The target was a DUF4157 domain-containing protein from Sorangium cellulosum: MPGRPLFPAEFELATRVFMATLPYPKIFITPLTGLQSRPFTSTVPPLVAGCVPLAYTINVGLNGFIHGMDTVQPATLVHELTHVWQGAHRLISSQYMWESIAHQAMGWIRGTDHYRYVPGQSWSSYNVEQQASIVEDWFARGERTDDPLYRYIRDDIRSLLWFF

The starting antibody Fv, with heavy (H:) and light (L:) chains each numbered sequentially, was: VH: QVQLVQSGAEVKKPGASVKVSCKASGYNLLNAYIHWVRQAPGQGLEWMGETVFFGNYPTYNEKFKGKATMTRDTSTSTAYMELSSLRSEDTAVYYCTISQPADYYLAYWGQGTLVTVSS VL: DIVMTQTPLSLSVTPGQPASISCRSSQSLQYSSGTNYLEWYLQKPGQSPKLLIYKGSNRYSGVPDRFSGSGSGTGFTLKISRVEAEDVGVYYCFQDLQTPYTFGGGTKLEIK

Predicted starting complex, target first:
Amino acid sequence: MPGRPLFPAEFELATRVFMATLPYPKIFITPLTGLQSRPFTSTVPPLVAGCVPLAYTINVGLNGFIHGMDTVQPATLVHELTHVWQGAHRLISSQYMWESIAHQAMGWIRGTDHYRYVPGQSWSSYNVEQQASIVEDWFARGERTDDPLYRYIRDDIRSLLWFF
Amino acid sequence: QVQLVQSGAEVKKPGASVKVSCKASGYNLLNAYIHWVRQAPGQGLEWMGETVFFGNYPTYNEKFKGKATMTRDTSTSTAYMELSSLRSEDTAVYYCTISQPADYYLAYWGQGTLVTVSS
Amino acid sequence: DIVMTQTPLSLSVTPGQPASISCRSSQSLQYSSGTNYLEWYLQKPGQSPKLLIYKGSNRYSGVPDRFSGSGSGTGFTLKISRVEAEDVGVYYCFQDLQTPYTFGGGTKLEIK
């Protein structure tokens, strides 16, 4: 399999944002990529319908695969890890939804209206790409606890423990 | 049955340091936030900062940056706060308290640790 | 920093009578869907603080129903419908919307 686990620095970055809410043993980085070298998240589907994916693959291209996304595109890694979070907590629960996310990465430029949001709405009112953009933006703006976006990390992202 | 048990009272001279411990037991500590709150004699409560039990990612009230260092040891379920370069105005009771994500109120409190700084 | 202002500073109440404590914040404590990031604590003499009310109006487990919280945005009130001797202590409001998280200055409740 061409995938690798998170490097130690990628793992440290992920735990700083998501803490104990990600299925870390099931996360793999690959050298694959979408159109225009755009990273995207895909899954190894479950053997039993209705179960969570067997694994999550974050396809980052050769540069991120070799050198680590923590240095190459750390904010993008956070965005894609949010899709892993959404899968692990059943916000992305169907193969159709995973394919839709992959098709967006294959055919869209980041920053379209699909990714834009107005802060201050309830977490559940945002679509999956808006949610990932919120977490990405909080990270990219310095991971500050006085950032208005921090409430979504503190109250929504971190509230859902992942159990093996 | 959540218990937070703090280390005993300390008497220190100006310029010294002190490390207060807070051992948590009796509940799920994953993703728990450990906060430190100060109360000077006859004064109100003052939030000093927090850290996370899962990883050591402290957030300090700016007033206490450089004075306080917050750490934890997951193997012993213990949080620590070290105060450096102690001055007489650092005399206070220091509380540890715990919150959970989404229920981010300070539900569980340690008994407090009196730190006295006298010449 | 969000400044929390409590009034009154102290309050002397005959047992069985009501009491009311106010807390004002320098900024709205309300975020998405009307959630208010405000708690009320009681510190009895010689004890650690104890949570009474969370998110502006919700009684914490084990808190008597004579305690109630109300308000939203920048103005909040803690009410005790019938004060009892065990209610003596200092009451603090606390905001956890924005770091640094801040307490009000406290309101001392005494029995006449």

All the structures and binding effects that follow were predicted by computation, and none was measured.

## Variant 1: L:Y101F

We begin in CDR-L3 with L:Y101F, which came out behind the starting design in the prediction. The tyrosine had formed a hydrogen bond with R154 (residues without a prefix are the target's), whereas phenylalanine only grazed it. Since the two side chains differ by just a hydroxyl, that polar group was probably what mattered.

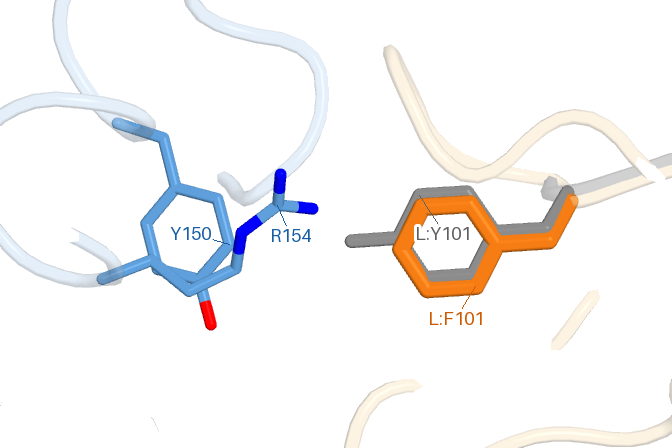
L:Y101F near Y150 and R154, with the old side chain gray, the new one orange and target residues blue. Dashes in these pictures mark polar contacts in a single prediction; some don't hold up in repeat predictions, and the text doesn't count them.

## Variant 2: L:D96Q

L:D96Q was predicted to be harmless, but no improvement. The backbone hydrogen bond at this position switched from R154 to R151. H:E50 gained a salt bridge to R154, while H:Y104 lost touch with it, and other contacts shifted too. The gains and losses apparently balanced, and we kept the starting design.

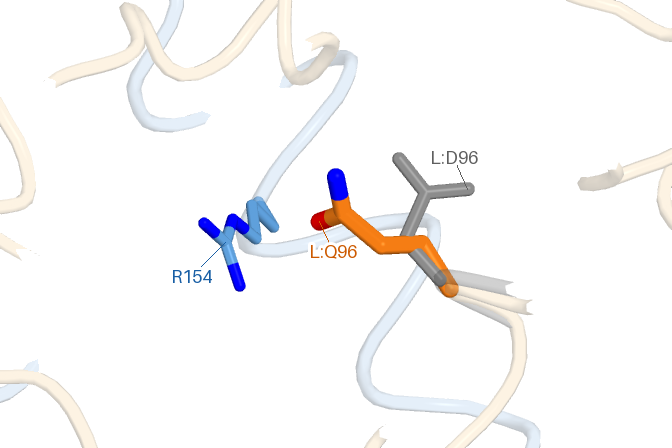
L:D96Q beside target R154.

## Variant 3: L:Y31N

With L:Y31N, in CDR-L1, the modelled interface deteriorated sharply. The tyrosine had rested against G120, R151 and Y152 and hydrogen-bonded to the backbone of P148. With asparagine, the antibody could not be placed reliably at all. A small amide can still make hydrogen bonds, so the broad ring seems the more serious loss.

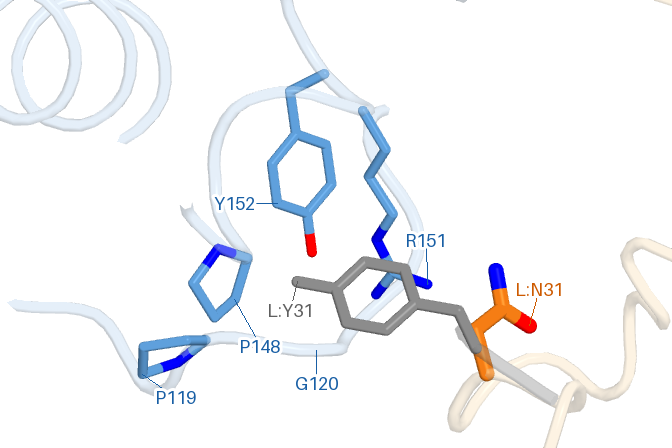
L:Y31N among target P119, G120, P148, R151 and Y152.

## Variant 4: H:Y33H

Over in CDR-H1, H:Y33H came out far behind in the prediction. Tyrosine had done double duty, lying against R154 and hydrogen-bonding to R158. The histidine variant gave no trustworthy binding arrangement. Its shorter side chain may have been unable to serve both arginines.

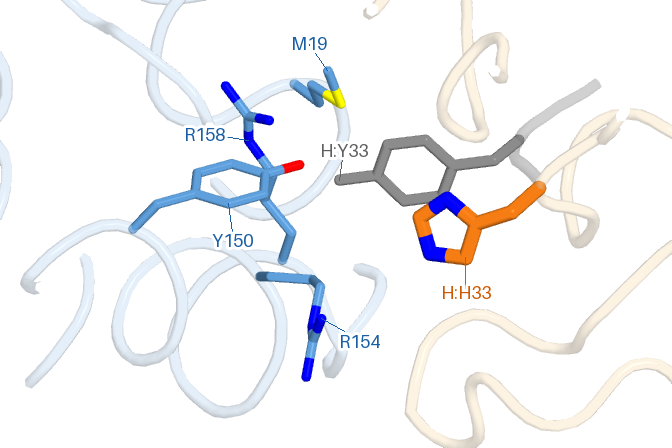
H:Y33H with target M19, Y150, R154 and R158.

## Variant 5: H:F54E

The CDR-H2 substitution H:F54E was predicted to be very harmful. Phenylalanine had covered T15, M19 and A20, and with glutamate the position of the antibody became uncertain. That patch is uncharged and largely nonpolar, so it would offer a carboxylate little in return for shedding its water.

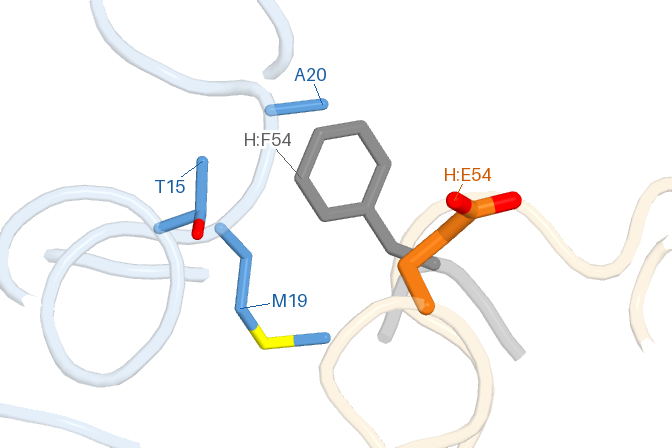
H:F54E facing target T15, M19 and A20.

## Variant 6: H:L30I

H:L30I left the modelled interface about as good as before. Leucine had touched L161, and isoleucine kept that contact while also reaching A20. Either hydrophobic shape seemed acceptable here. The starting design was still the current lead.

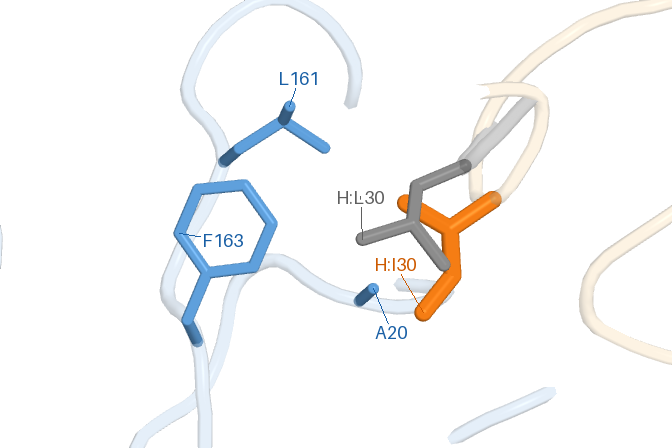
H:L30I near target A20, L161 and F163.

## Variant 7: L:Y31F, L:S33G and L:L97F

Together, L:Y31F, L:S33G and L:L97F improved the modelled interface, and all three were carried forward. L:F31 gave up the hydrogen bond to P148 but made nonpolar contact with P119 and P148, as well as G120, R151 and Y152. Where serine had only brushed S122, L:G33 formed a backbone-to-backbone hydrogen bond with G120, perhaps helped by glycine's flexibility.

L:F97 kept the backbone hydrogen bond to R151, though not leucine's packing there. Elsewhere, L:D96 gained a salt bridge to R154 and H:A102 a backbone hydrogen bond to D155. We could not assign the gain to any single substitution.

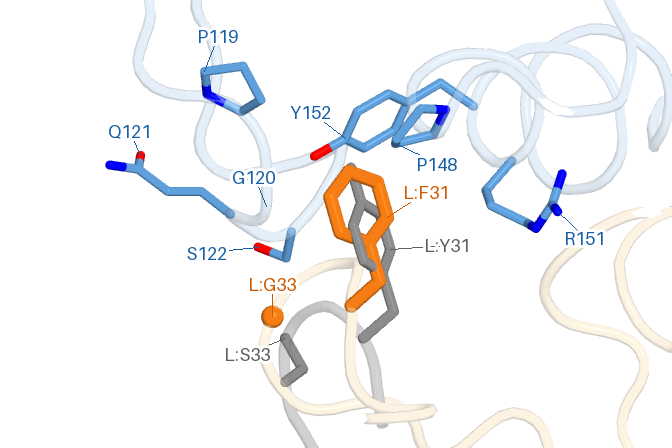
L:Y31F and L:S33G beside target P119 to S122, P148, R151 and Y152.

## Variant 8: L:F97Y

L:F97Y came out level with the current lead in the prediction. Tyrosine preserved the backbone hydrogen bond to R151 and added packing against that residue. A backbone bond needs no particular side chain, which may explain the tolerance. Phenylalanine stayed.

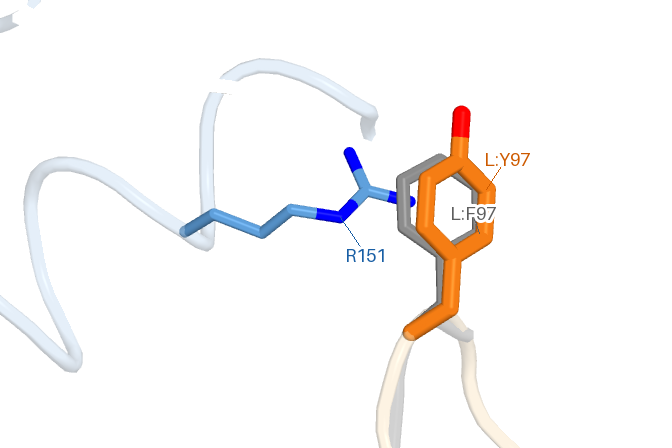
L:F97Y next to target R151.

## Variant 9: H:V52T

H:V52T, in CDR-H2, was predicted to be helpful and became the current lead. Threonine has nearly the shape of valine, with a hydroxyl in place of a methyl, and it leaned on M19 as valine had. H:N31 gained contact with A20, while H:A102 lost its bond to D155. These contacts did not clearly explain the improvement.

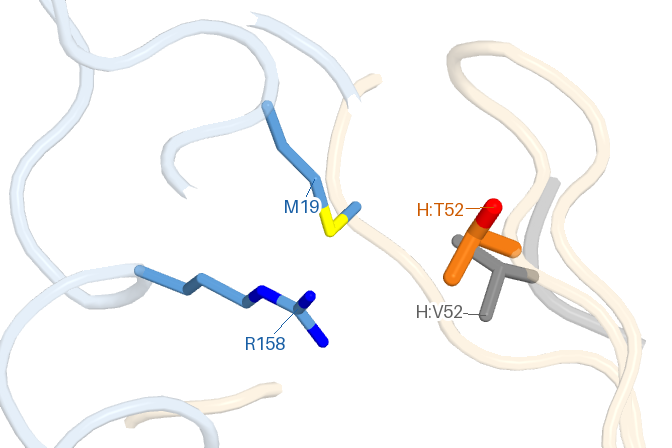
H:V52T with target M19 and R158.

## Variant 10: H:Y57N

The modelled interface deteriorated with H:Y57N. Tyrosine had hydrogen-bonded to T15 and lain along T15 and R16, but asparagine retained only the R16 contact, probably for lack of reach. Farther away, H:Y33 lost a hydrogen bond to the R154 backbone and L:F31 slipped off P119 and P148. New contacts with D155 and S159 did not compensate.

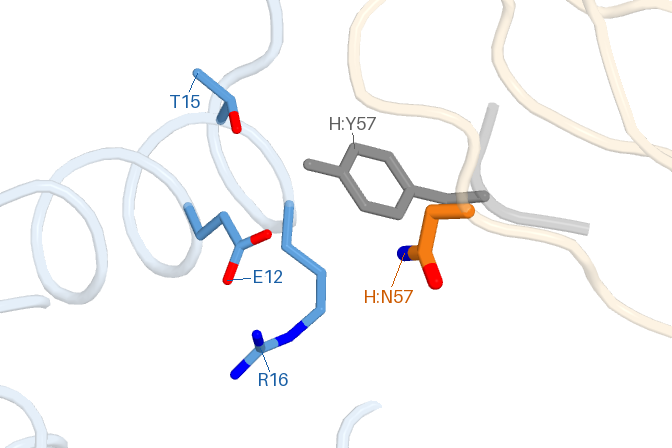
H:Y57N alongside target E12, T15 and R16.

## Variant 11: L:Q98L

Back in CDR-L3, L:Q98L came out ahead in the prediction and joined the current lead. Glutamine had touched D146 and hydrogen-bonded to its backbone. Leucine gave up that bond but spanned D146 and P148. L:F97 also reached P148 and H:P101 met D155, although the L:D96 salt bridge disappeared. Nonpolar cover for the proline ring plausibly outweighed the lost polar contacts.

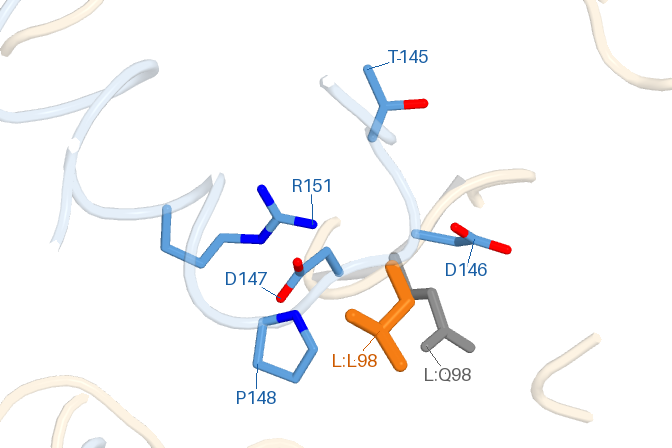
L:Q98L against target T145 to P148 and R151.

## Variant 12: H:F54L, L:F97L and L:L98Y

The combination of H:F54L, L:F97L and L:L98Y fell far behind the current lead in the prediction. H:L54 held M19 and A20 but lost T15. L:L97 still touched R151, but lost P148 and its backbone hydrogen bond, and L:Y98 kept P148 without D146. Each position thus engaged less of the target, and new polar contacts with E12 and R154 did not make up for it. The blame could not be divided among them.

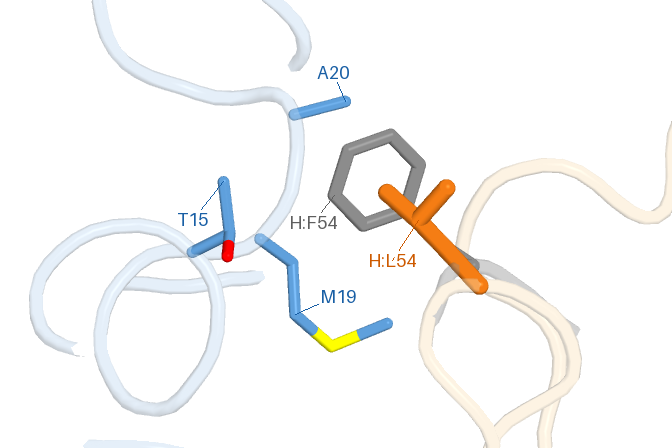
H:F54L with target T15, M19 and A20.

## Variant 13: L:Y37K, L:D96H and L:L98Y

When L:Y37K, L:D96H and L:L98Y were combined, the modelled interface deteriorated badly. L:Y37 had rested on R151. Lysine instead formed a salt bridge with D155, but brought its positive charge close to R154, a likely source of repulsion. L:H96 added a hydrogen bond to R154, yet removed a negative charge from that neighborhood. L:Y98 again lost D146, though its own effect was never isolated.

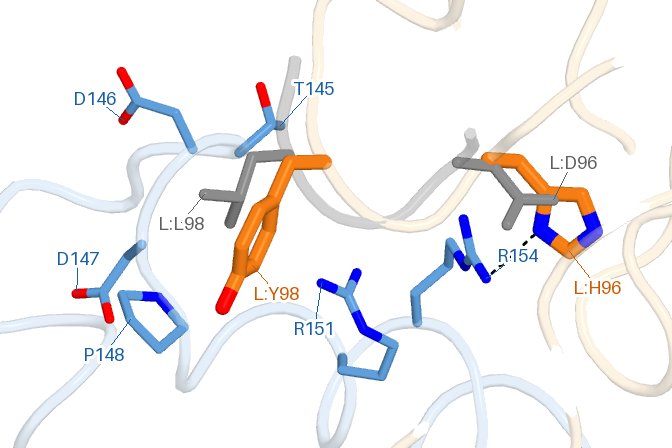
L:L98Y and L:D96H near target T145 to P148, R151 and R154.

## Variant 14: H:Y33W, H:F54I and H:Y57F

As a set, H:Y33W, H:F54I and H:Y57F were predicted to be harmful. H:W33 stayed against R154 but lost tyrosine's hydrogen bonds to R158 and the R154 backbone. H:I54 found no lasting contact, and H:F57 left T15, touching R16 and M19 instead. H:N31 also loosened from M19 and A20. Hydrophobic bulk alone apparently could not replace the original shapes and hydroxyls.

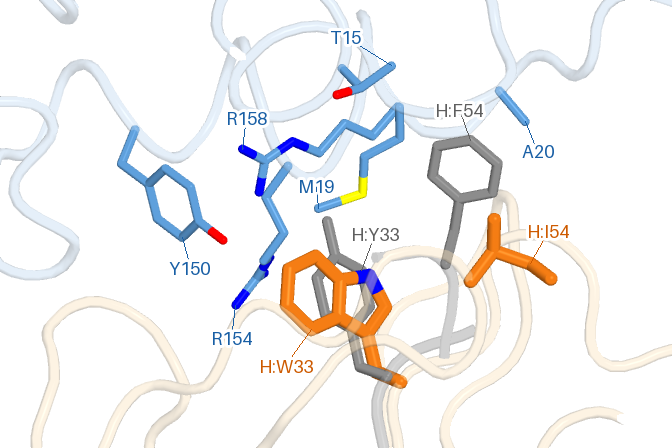
H:Y33W and H:F54I with target T15, M19, A20, Y150, R154 and R158.

## Variant 15: H:F54H, L:F31L and L:F97W

The variant carrying H:F54H, L:F31L and L:F97W came out behind in the prediction. H:H54 retained only M19, and L:L31 only G120. L:W97 kept its hold on R151 but lost P148. New heavy-chain hydrogen bonds to E12, T145 and Y150 did not rescue it. The shrunken contacts at H:54 and L:31 fitted a preference for a six-membered aromatic ring, though neither substitution was tested alone.

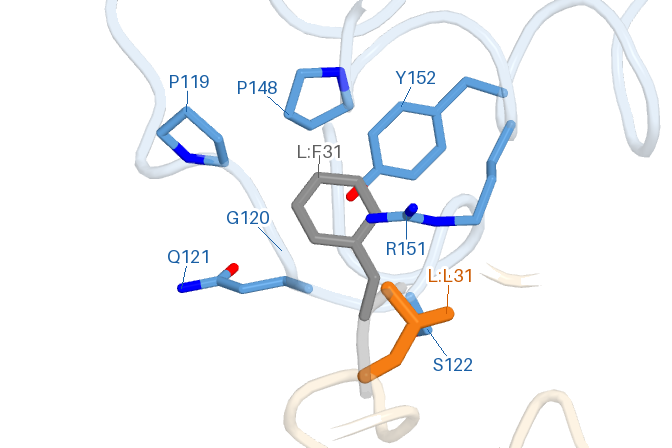
L:F31L among target P119 to S122, P148, R151 and Y152.

## Variant 16: H:Y33K

H:Y33K was predicted to do severe harm. Lysine found a hydrogen bond to Y150, but gave up tyrosine's packing against R154 and its bonds to both arginines. It also placed a positive charge near R158, which probably added repulsion. Taken with histidine and tryptophan, this suggested that the site needed tyrosine's particular pairing of ring and hydroxyl.

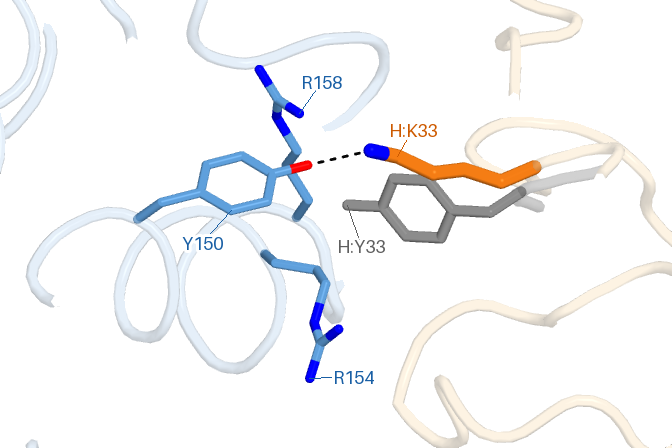
H:Y33K near target Y150, R154 and R158.

## What the target asked of a binder

The best design was variant 11, which carried H:V52T, L:Y31F, L:S33G, L:L97F and L:Q98L. It came out far ahead of the start in the prediction, with a confidently modelled interface.

Its sequence was: VH: QVQLVQSGAEVKKPGASVKVSCKASGYNLLNAYIHWVRQAPGQGLEWMGETTFFGNYPTYNEKFKGKATMTRDTSTSTAYMELSSLRSEDTAVYYCTISQPADYYLAYWGQGTLVTVSS VL: DIVMTQTPLSLSVTPGQPASISCRSSQSLQFSGGTNYLEWYLQKPGQSPKLLIYKGSNRYSGVPDRFSGSGSGTGFTLKISRVEAEDVGVYYCFQDFLTPYTFGGGTKLEIK

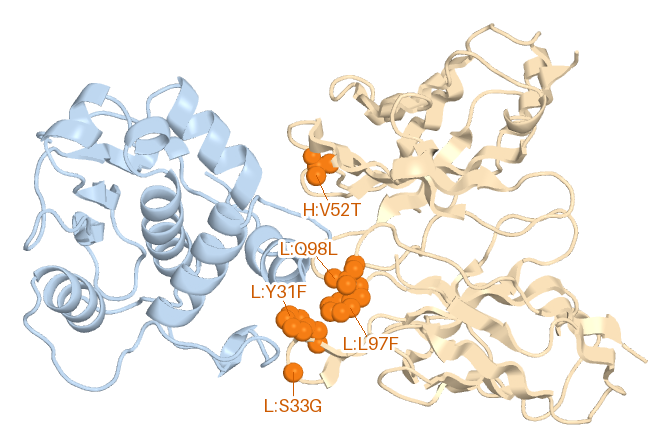
The whole final complex, with the target pale blue, the binder pale orange and side chains that differ from the start as orange spheres.

So what did the predictions favor? Around R154 and R158, they favored tyrosines at H:33 and L:101, with hydroxyls available for hydrogen bonding. On the helix and loop running from T15 to A20, they favored phenylalanine at H:54, tyrosine at H:57 and threonine over valine at H:52. Either leucine or isoleucine served at H:30.

Around P148, R151 and Y152, the predictions favored nonpolar cover: an aromatic ring at L:31, phenylalanine or tyrosine at L:97, and leucine at L:98. Glycine at L:33 let the backbone meet G120, although its benefit was seen only in combination.

The predictions argued against lysine beside the arginines, a charge on the M19 patch, and smaller side chains in place of the rings at H:33, H:54, H:57 and L:31. New hydrogen bonds or salt bridges elsewhere did not repay the loss of those aromatic contacts.